# Side-chain swaps in a nanobody modelled against a Sporomusa cupin

## The starting design

The starting design was a 120-residue nanobody (VHH) directed at a cupin domain-containing protein from Sporomusa. All poses and binding outcomes described here were computed, and none was measured.

Target sequence: MSKCVKLDSLNWEQVRSGVCRKVVHGEGGTISLNKLAAGHEPKPHQHAHEQIAIILKGRTKFTVGNTVYELQENDIVVIPPNVVHFAEVIGDEDCYNLDVFVPRRGDYVETALGSEK

Starting nanobody: QVQLQESGGGLVQAGGSLRLSCAASGSIFIIYAVDWDRQAPGKQRELVATIYISGYTRYADSVKGRFTISRDNAKNTVYLQMNSLKPEDTAVYYCNAFVLTEDGEPEDYWGQGTQVTVSS

The two are predicted to dock like this:
Amino acid sequence: MSKCVKLDSLNWEQVRSGVCRKVVHGEGGTISLNKLAAGHEPKPHQHAHEQIAIILKGRTKFTVGNTVYELQENDIVVIPPNVVHFAEVIGDEDCYNLDVFVPRRGDYVETALGSEK
Amino acid sequence: QVQLQESGGGLVQAGGSLRLSCAASGSIFIIYAVDWDRQAPGKQRELVATIYISGYTRYADSVKGRFTISRDNAKNTVYLQMNSLKPEDTAVYYCNAFVLTEDGEPEDYWGQGTQVTVSS
């Protein structure tokens, strides 16, 4: 079934200090909009889902496996399943990135809609 | 498997310096991050400093400007240079590394710790 979600209408959910997100599930995938504060603690991790990340605002060093990419607005990185990755915010500006996960990340809780609009 | 060995701890007068070492050995393919943590008696473990594979470093506010984390990739060794030591820096210092081994999944490894005692 179709659905429409306006990200501005969702509340930020804090994942950990300096990291917030908004989650939307489809049937085959998950979108997560992340806000990464400058100076947040990077957490190397991996998962079975493929992850496609686009930087919407700010700059990052994005480590994927043994490769470090420097990314800025409109840059995309594709992270294969089961590869360690993490992001470090460059400079003093917060970073916003949008992740697409395939298949759906059932371990994420979909963000509740806020006020009606 | 991976083994982490801390060294360089000891007794030092306030204002003095020490350099801790964390040497990693075993079936190491990639070291993604190395932390130094500390735990004083009766206190919770505190993150002191981290160095990431990218060269990015982070420090606890209590040690900024006094401590420097660095690495020697040829020796698989991470160092913590501790200057201007204070009695409140007294603790057991542990290294922790997030490591991909040649045959395994990435996971955390911990050393046994090294005692640092700073006298007044």
């Amino acid at each position: 079934m179709s659905k429409c979600v306006k990200l501005d209408s969702l509340n930020w959910e804090q994942v950990r200090s300096g990291v917030c997100r908004k989650v939307v599930h489809g049937e085959g995938g998950t979108i997560s909009l992340n806000k990464l504060a400058a100076g947040h603690e990077p957490k190397p991790h991996q998962h079975a889902h493929e992850q496609i990340a686009i930087i919407l605002k700010g700059r990052t060093k994005f480590t994927v496996g043994n490769t470090v990419y420097e990314l800025q607005e409109n840059d995309i990185v594709v992270i294969p399943p089961n590869v360690v990755h993490f992001a470090e915010v460059i400079g003093d500006e917060d970073c916003y990135n949008l992740d697409v996960f395939v298949p759906r990340r059932g371990d994420y809780v979909e963000t509740a809609l806020g006020s009606e609009k | 498997q991976v083994q982490l060995q801390e060294s360089g701890g000891g007794l030092v007068q306030a204002g003095g310096s020490l350099r801790l070492s964390c040497a990693a050995s075993g079936s190491i393919f990639i070291i993604y991050a190395v932390d130094w943590d500390r735990q004083a008696p009766g206190k919770q473990r505190e993150l002191v400093a981290t160095i990431y594979i990218s060269g990015y470093t982070r420090y606890a506010d209590s040690v900024k400007g006094r401590f420097t984390i660095s690495r020697d990739n040829a020796k698989n060794t991470v160092y913590l240079q501790m200057n201007s030591l204070k009695p409140e820096d007294t603790a057991v210092y542990y290294c922790n590394a997030f490591v991909l081994t040649e045959d395994g999944e990435p996971e955390d490894y911990w050393g046994q710790g090294t005692q640092v005692t700073v006298s007044s």

Residues are numbered sequentially along each chain, without an antibody numbering scheme. All swaps were in the nanobody, and target residues are identified as such.

The nanobody sat across a patch of strands and loops. In CDR1, I30 touched target N66, and Y32 lay against target P44, G65, V84 and F86. CDR2 reached target P42, V68 and F86 and hydrogen-bonded to target E88 and the target backbone. CDR3 met target P44, Q46 and V84.

## A33I/Y56T

In the starting design, A33 only grazed target P44, while Y56 rested on target P42 and E88. With both swaps, the modelled interface improved, and this design became the parent sequence, the base for further swaps.

I33 packed against target P44, and T56 hydrogen-bonded to target K61 and E88. Nearby, Y32 gained a hydrogen bond to the backbone of target G65, while Y52 lost its bond to that of target P42. Fuller nonpolar packing and a well-placed hydroxyl may both have helped, but their effects could not be separated.

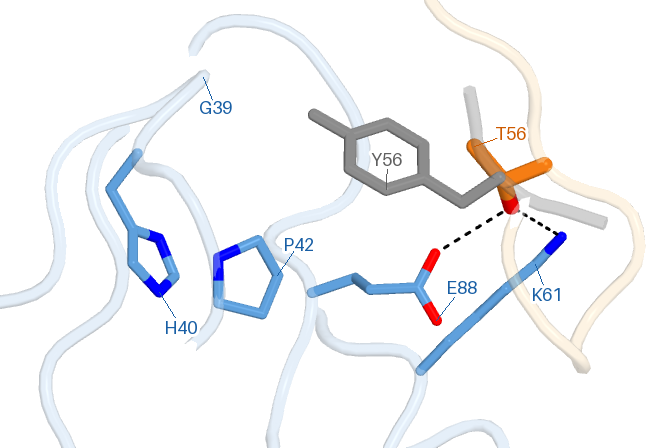
Y56T beside target P42, K61 and E88, with the old side chain gray, the new one orange and target residues blue. In every panel, a dashed line is a polar contact in that particular model; only those that persist from model to model count as bonds in the text.

## P106L

P106 in CDR3 lay against target Q46 and V84. Leucine here made the modelled interaction stronger and was carried forward.

L106 kept target V84 and exchanged Q46 for P44 and H45. I33 also reached target F86, and L100 reached target V84. The longer, flexible side chain probably fitted this largely nonpolar patch better than the proline ring had.

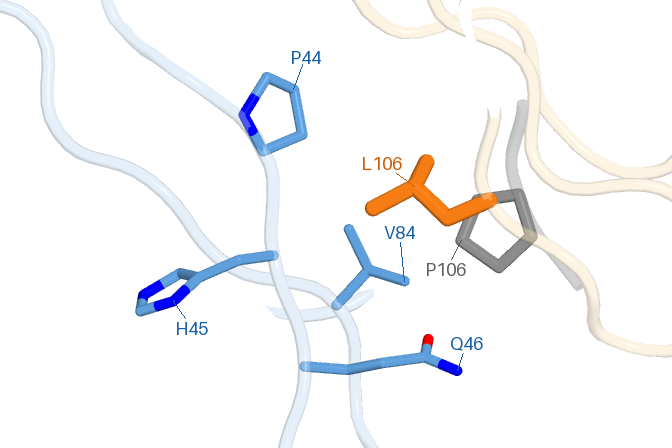
P106L with target P44, H45, Q46 and V84.

## Y52V

Y52 in CDR2 touched target P42 and E88. Shortening it to valine left the modelled interface about the same, and the parent sequence kept tyrosine.

V52 contacted target F86 and E88, while I53 lost touch with target T63. Neither the ring nor the hydroxyl appeared essential at position 52.

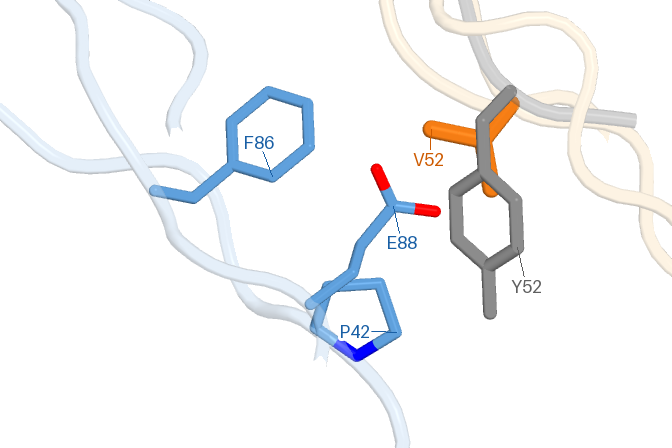
Y52V with target P42, F86 and E88.

## I53F/F98W

I53 in CDR2 rested on target T63, and F98 in CDR3 on target P44. The modelled interface improved when both were enlarged, and the pair entered the parent sequence.

F53 spread across target T63, N66 and V68, while W98 covered target K43 as well as P44. Broad rings can lie along prolines and the carbon portions of polar side chains, so added coverage was a likely cause, although neither swap was tested alone.

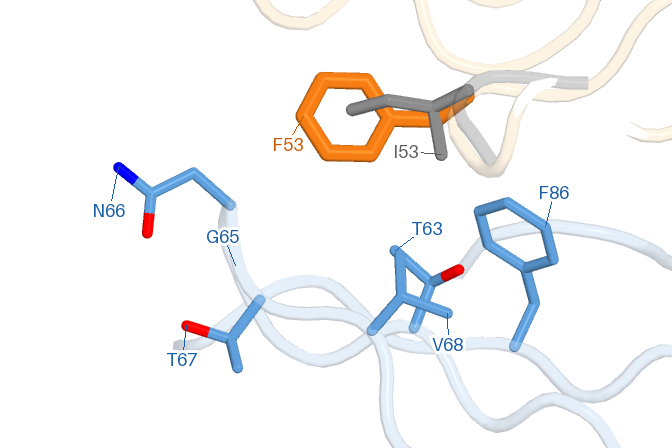
I53F with target T63, N66, V68 and F86.

## Y32W/L106F

Y32 contacted target T63, G65, V84 and F86 and hydrogen-bonded to the G65 backbone. L106 lay on target P44, H45 and V84. With larger aromatic residues at both positions, the modelled interface deteriorated sharply, and the design was dropped.

No reliable pose emerged. Tryptophan lacks the tyrosine hydroxyl, and either new ring might have crowded its site, but these explanations remained conjecture.

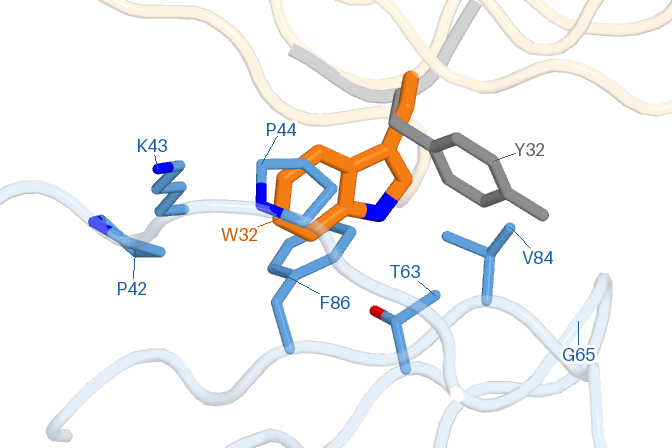
Y32W laid onto the parent sequence's pose, with target P44, T63, G65, V84 and F86.

## Y32N/F53I

This design shortened Y32, which reached target G65, V84 and F86, and returned F53, which covered target T63, N66 and V68, to isoleucine. The modelled interaction became much weaker, and neither swap was kept.

The nanobody could not be placed with confidence. Earlier designs had accommodated I53, which cast suspicion on losing the Y32 ring, though it did not establish that as the cause.

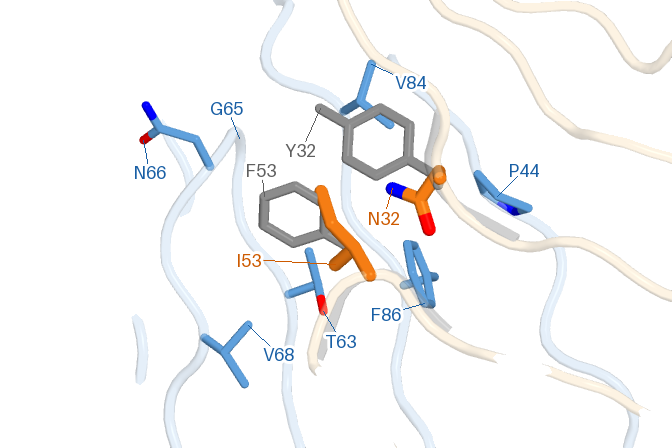
Y32N/F53I laid onto the parent sequence's pose, with target T63, G65, N66, V68 and F86.

## R58I

R58 in CDR2 touched target G39. Isoleucine made no appreciable difference to the modelled interaction, so arginine stayed.

I58 had no consistent contact with the target, suggesting that the contact with target G39 had contributed little.

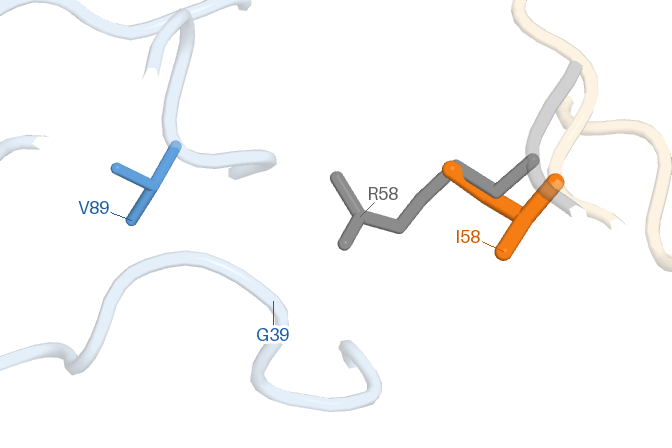
R58I with target G39 and V89.

## Y52E

Y52, still against target P42 and E88, was replaced by glutamate. The modelled interface deteriorated greatly, and the swap was rejected.

E52 touched the same two residues but brought its negative charge close to that of target E88. Because valine had been tolerated here, charge repulsion was a likelier explanation than loss of the ring.

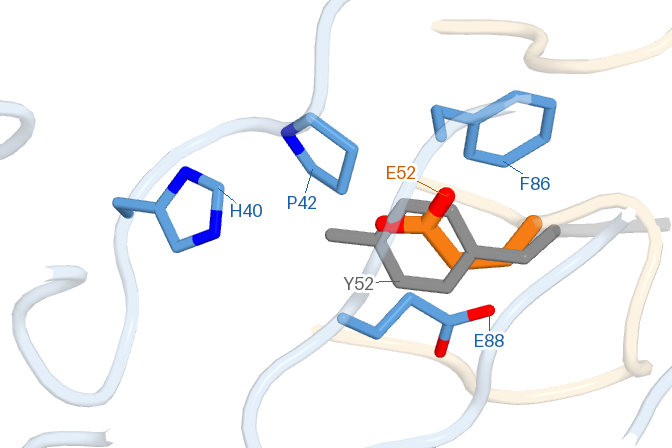
Y52E with target P42, F86 and E88.

## F53V/L106G

Two side chains were cut back: F53, on target T63, N66 and V68, and L106, on target P44, H45 and V84. A far weaker modelled interaction followed, leaving the parent sequence unchanged.

V53 merely brushed target T63 and F86, and G106 scarcely reached target Q46. I33 lost target P42, and W98 traded target K43 for V84. Reduced packing at both sites probably mattered, as might the backbone flexibility of glycine.

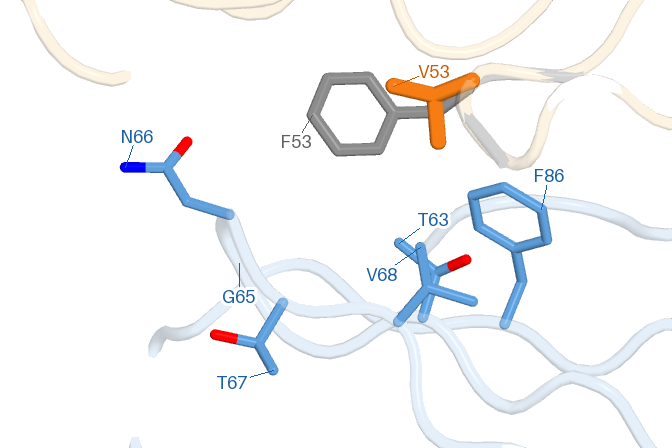
F53V with target T63, N66, V68 and F86.

## L106Y

L106, nestled against target P44, H45 and V84, was changed to tyrosine on its own. The modelled interface deteriorated markedly, so leucine was retained.

Y106 touched only target P44. In addition, I33 lost target P42 and F86, and W98 lost target K43. The long, rigid ring apparently fitted poorly and disturbed neighbouring packing, consistent with the earlier design containing F106.

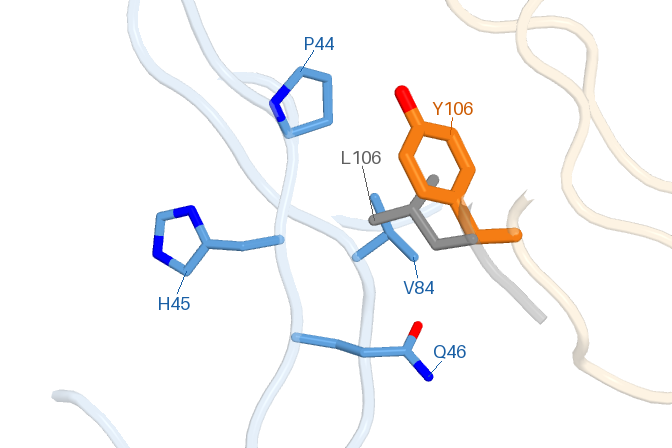
L106Y with target P44, H45, Q46 and V84.

## Y32W/T56L

Tryptophan replaced Y32, which bonded to the backbone of target G65, and leucine replaced T56, which bonded to target K61 and E88. The modelled interaction was much weaker, and the pair was discarded.

There was no dependable pose to inspect. Both swaps removed a hydroxyl from a hydrogen-bonding residue, a plausible cost. W32 had now appeared in two designs that lacked a clear pose, but never alone.

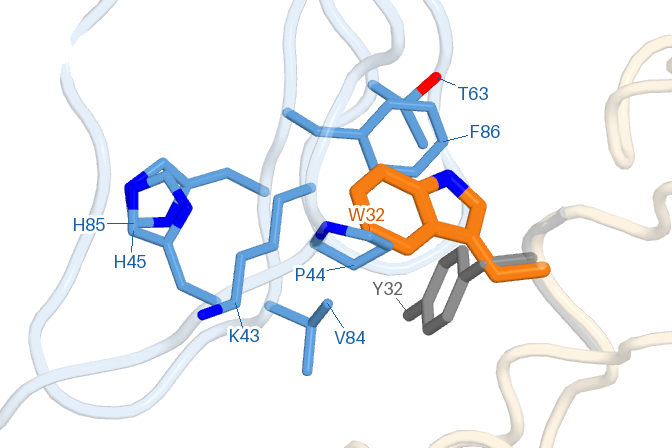
Y32W laid onto the parent sequence's pose, with target P44, T63, V84 and F86.

## F29E/E107N

Neither F29 in CDR1 nor E107 in CDR3 made lasting contact with the target. Swapping both improved the modelled interface, and they joined the parent sequence.

E29 and N107 also stayed clear of the target. The only new contact was a hydrogen bond from R58 to the backbone of target V89. An indirect effect on loop shape was possible, but the contacts did not explain how the gain arose.

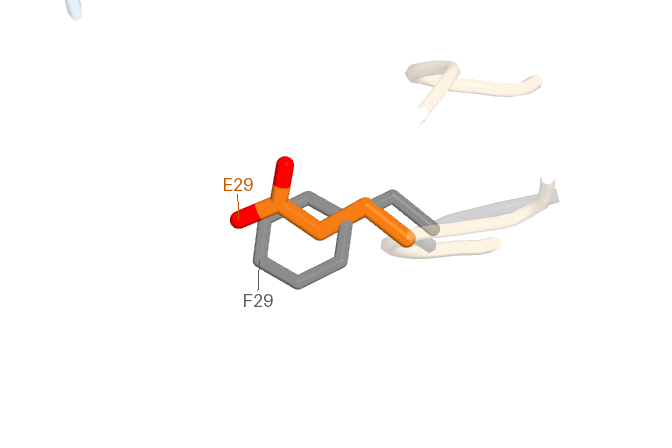
F29E, with no target residue close enough to be drawn.

## S54I/T56K

S54 in CDR2 touched target V68 and hydrogen-bonded to target E88, while T56 bonded to target K61 and E88. With isoleucine and lysine in their places, the modelled interface deteriorated severely, and the design was set aside.

Its pose was too uncertain to read. Both hydroxyls were gone, and although lysine could in principle pair with target E88, it might also have been repelled by target K61.

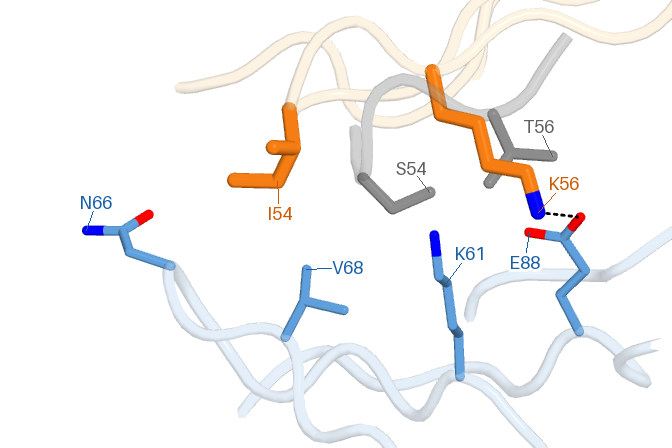
S54I/T56K with target K61, V68 and E88.

## I33L/S54Y

I33 by now packed against target P42, P44 and F86, and S54 met target V68 and E88. These swaps made the modelled interaction far weaker and were not adopted.

L33 retained only target P44. Y54 still hydrogen-bonded to target E88 and touched target K61, V68 and F86, but Y32 and Y52 shifted their contacts and R58 lost its bond to target V89. Leucine's different branching or tyrosine's bulk may have unsettled the fit. Keeping the bond to target E88 was not enough.

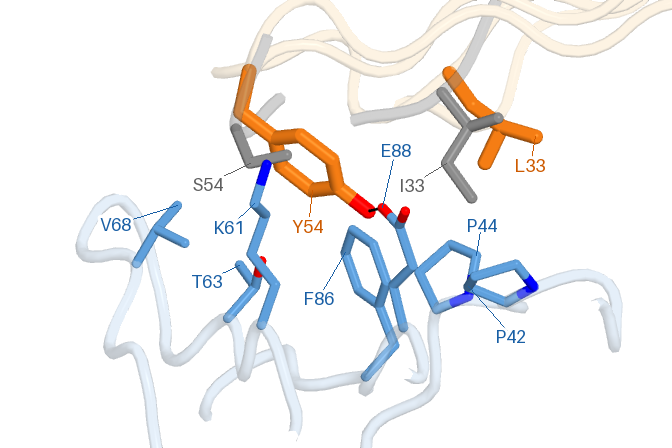
I33L/S54Y with target P42, P44, K61, V68, F86 and E88.

## F53R/S54V

F53 covered target T63, N66 and V68, and the adjacent S54 bonded to target E88. Arginine and valine here caused a steep deterioration of the modelled interface, and the parent sequence stood.

No well-defined pose was obtained. Replacing a packing ring with a charged chain, removing the serine hydroxyl, or both could have been responsible.

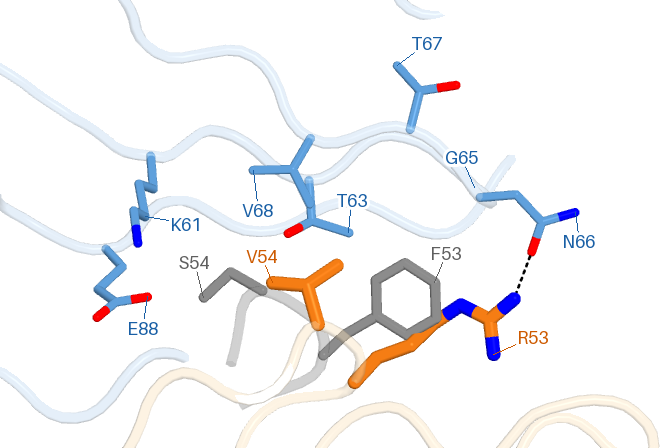
F53R/S54V with target T63, N66, V68 and E88.

## T56Y/L106Q

T56, bonded to target K61 and E88, reverted to tyrosine, while L106, on target P44, H45 and V84, became glutamine. The modelled interaction weakened greatly, and neither swap was carried forward.

Y56 made only glancing contact with target E88. Q106 touched target P44 and hydrogen-bonded to its backbone but lacked leucine's other contacts, and I33 lost target P42. The new bond apparently could not offset the lost bonds and packing.

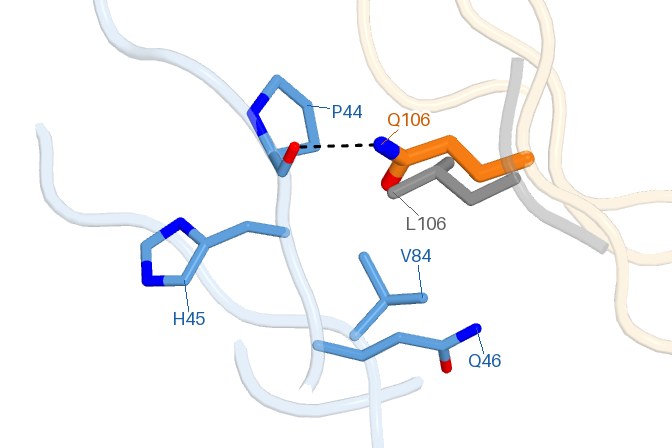
L106Q with target P44, H45, Q46 and V84.

## The final design

The best design carried F29E/A33I/I53F/Y56T/F98W/P106L/E107N. Its modelled interaction was far stronger than that of the starting design, and its interface was predicted with confidence.

Final nanobody: QVQLQESGGGLVQAGGSLRLSCAASGSIEIIYIVDWDRQAPGKQRELVATIYFSGTTRYADSVKGRFTISRDNAKNTVYLQMNSLKPEDTAVYYCNAWVLTEDGELNDYWGQGTQVTVSS

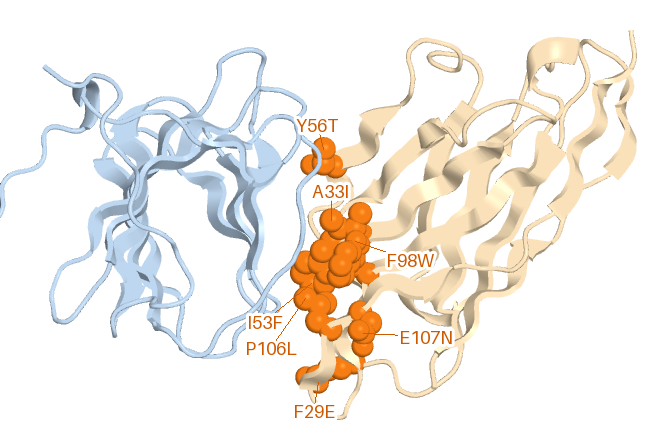
The final complex, with the target pale blue, the nanobody pale orange and side chains that differ from the start as orange spheres.

## What the predictions favored at this target

The predictions favored close nonpolar packing around target P42, P44, V84 and F86. This came from Y32, which also bonded to the backbone of target G65, together with I33, W98, L100 and L106. Leucine suited position 106 better than proline or tyrosine did, and designs with glycine, glutamine or phenylalanine there also fared poorly. An aromatic ring at position 53 covered target T63, N66 and V68.

Near target K61 and E88, the predictions favored small, neutral hydroxyl side chains, S54 and T56. Position 52 accepted tyrosine or valine, and position 58 tolerated isoleucine when tested. E29 and N107 were favored as a pair, for unclear reasons.

The clearest things to avoid, each shown by a single swap, were a negative charge at position 52 beside target E88 and tyrosine at position 106. Replacing Y32, shrinking F53 or making it charged, changing I33 to leucine, and enlarging S54 or T56 were also disfavored, although that evidence came only from paired swaps.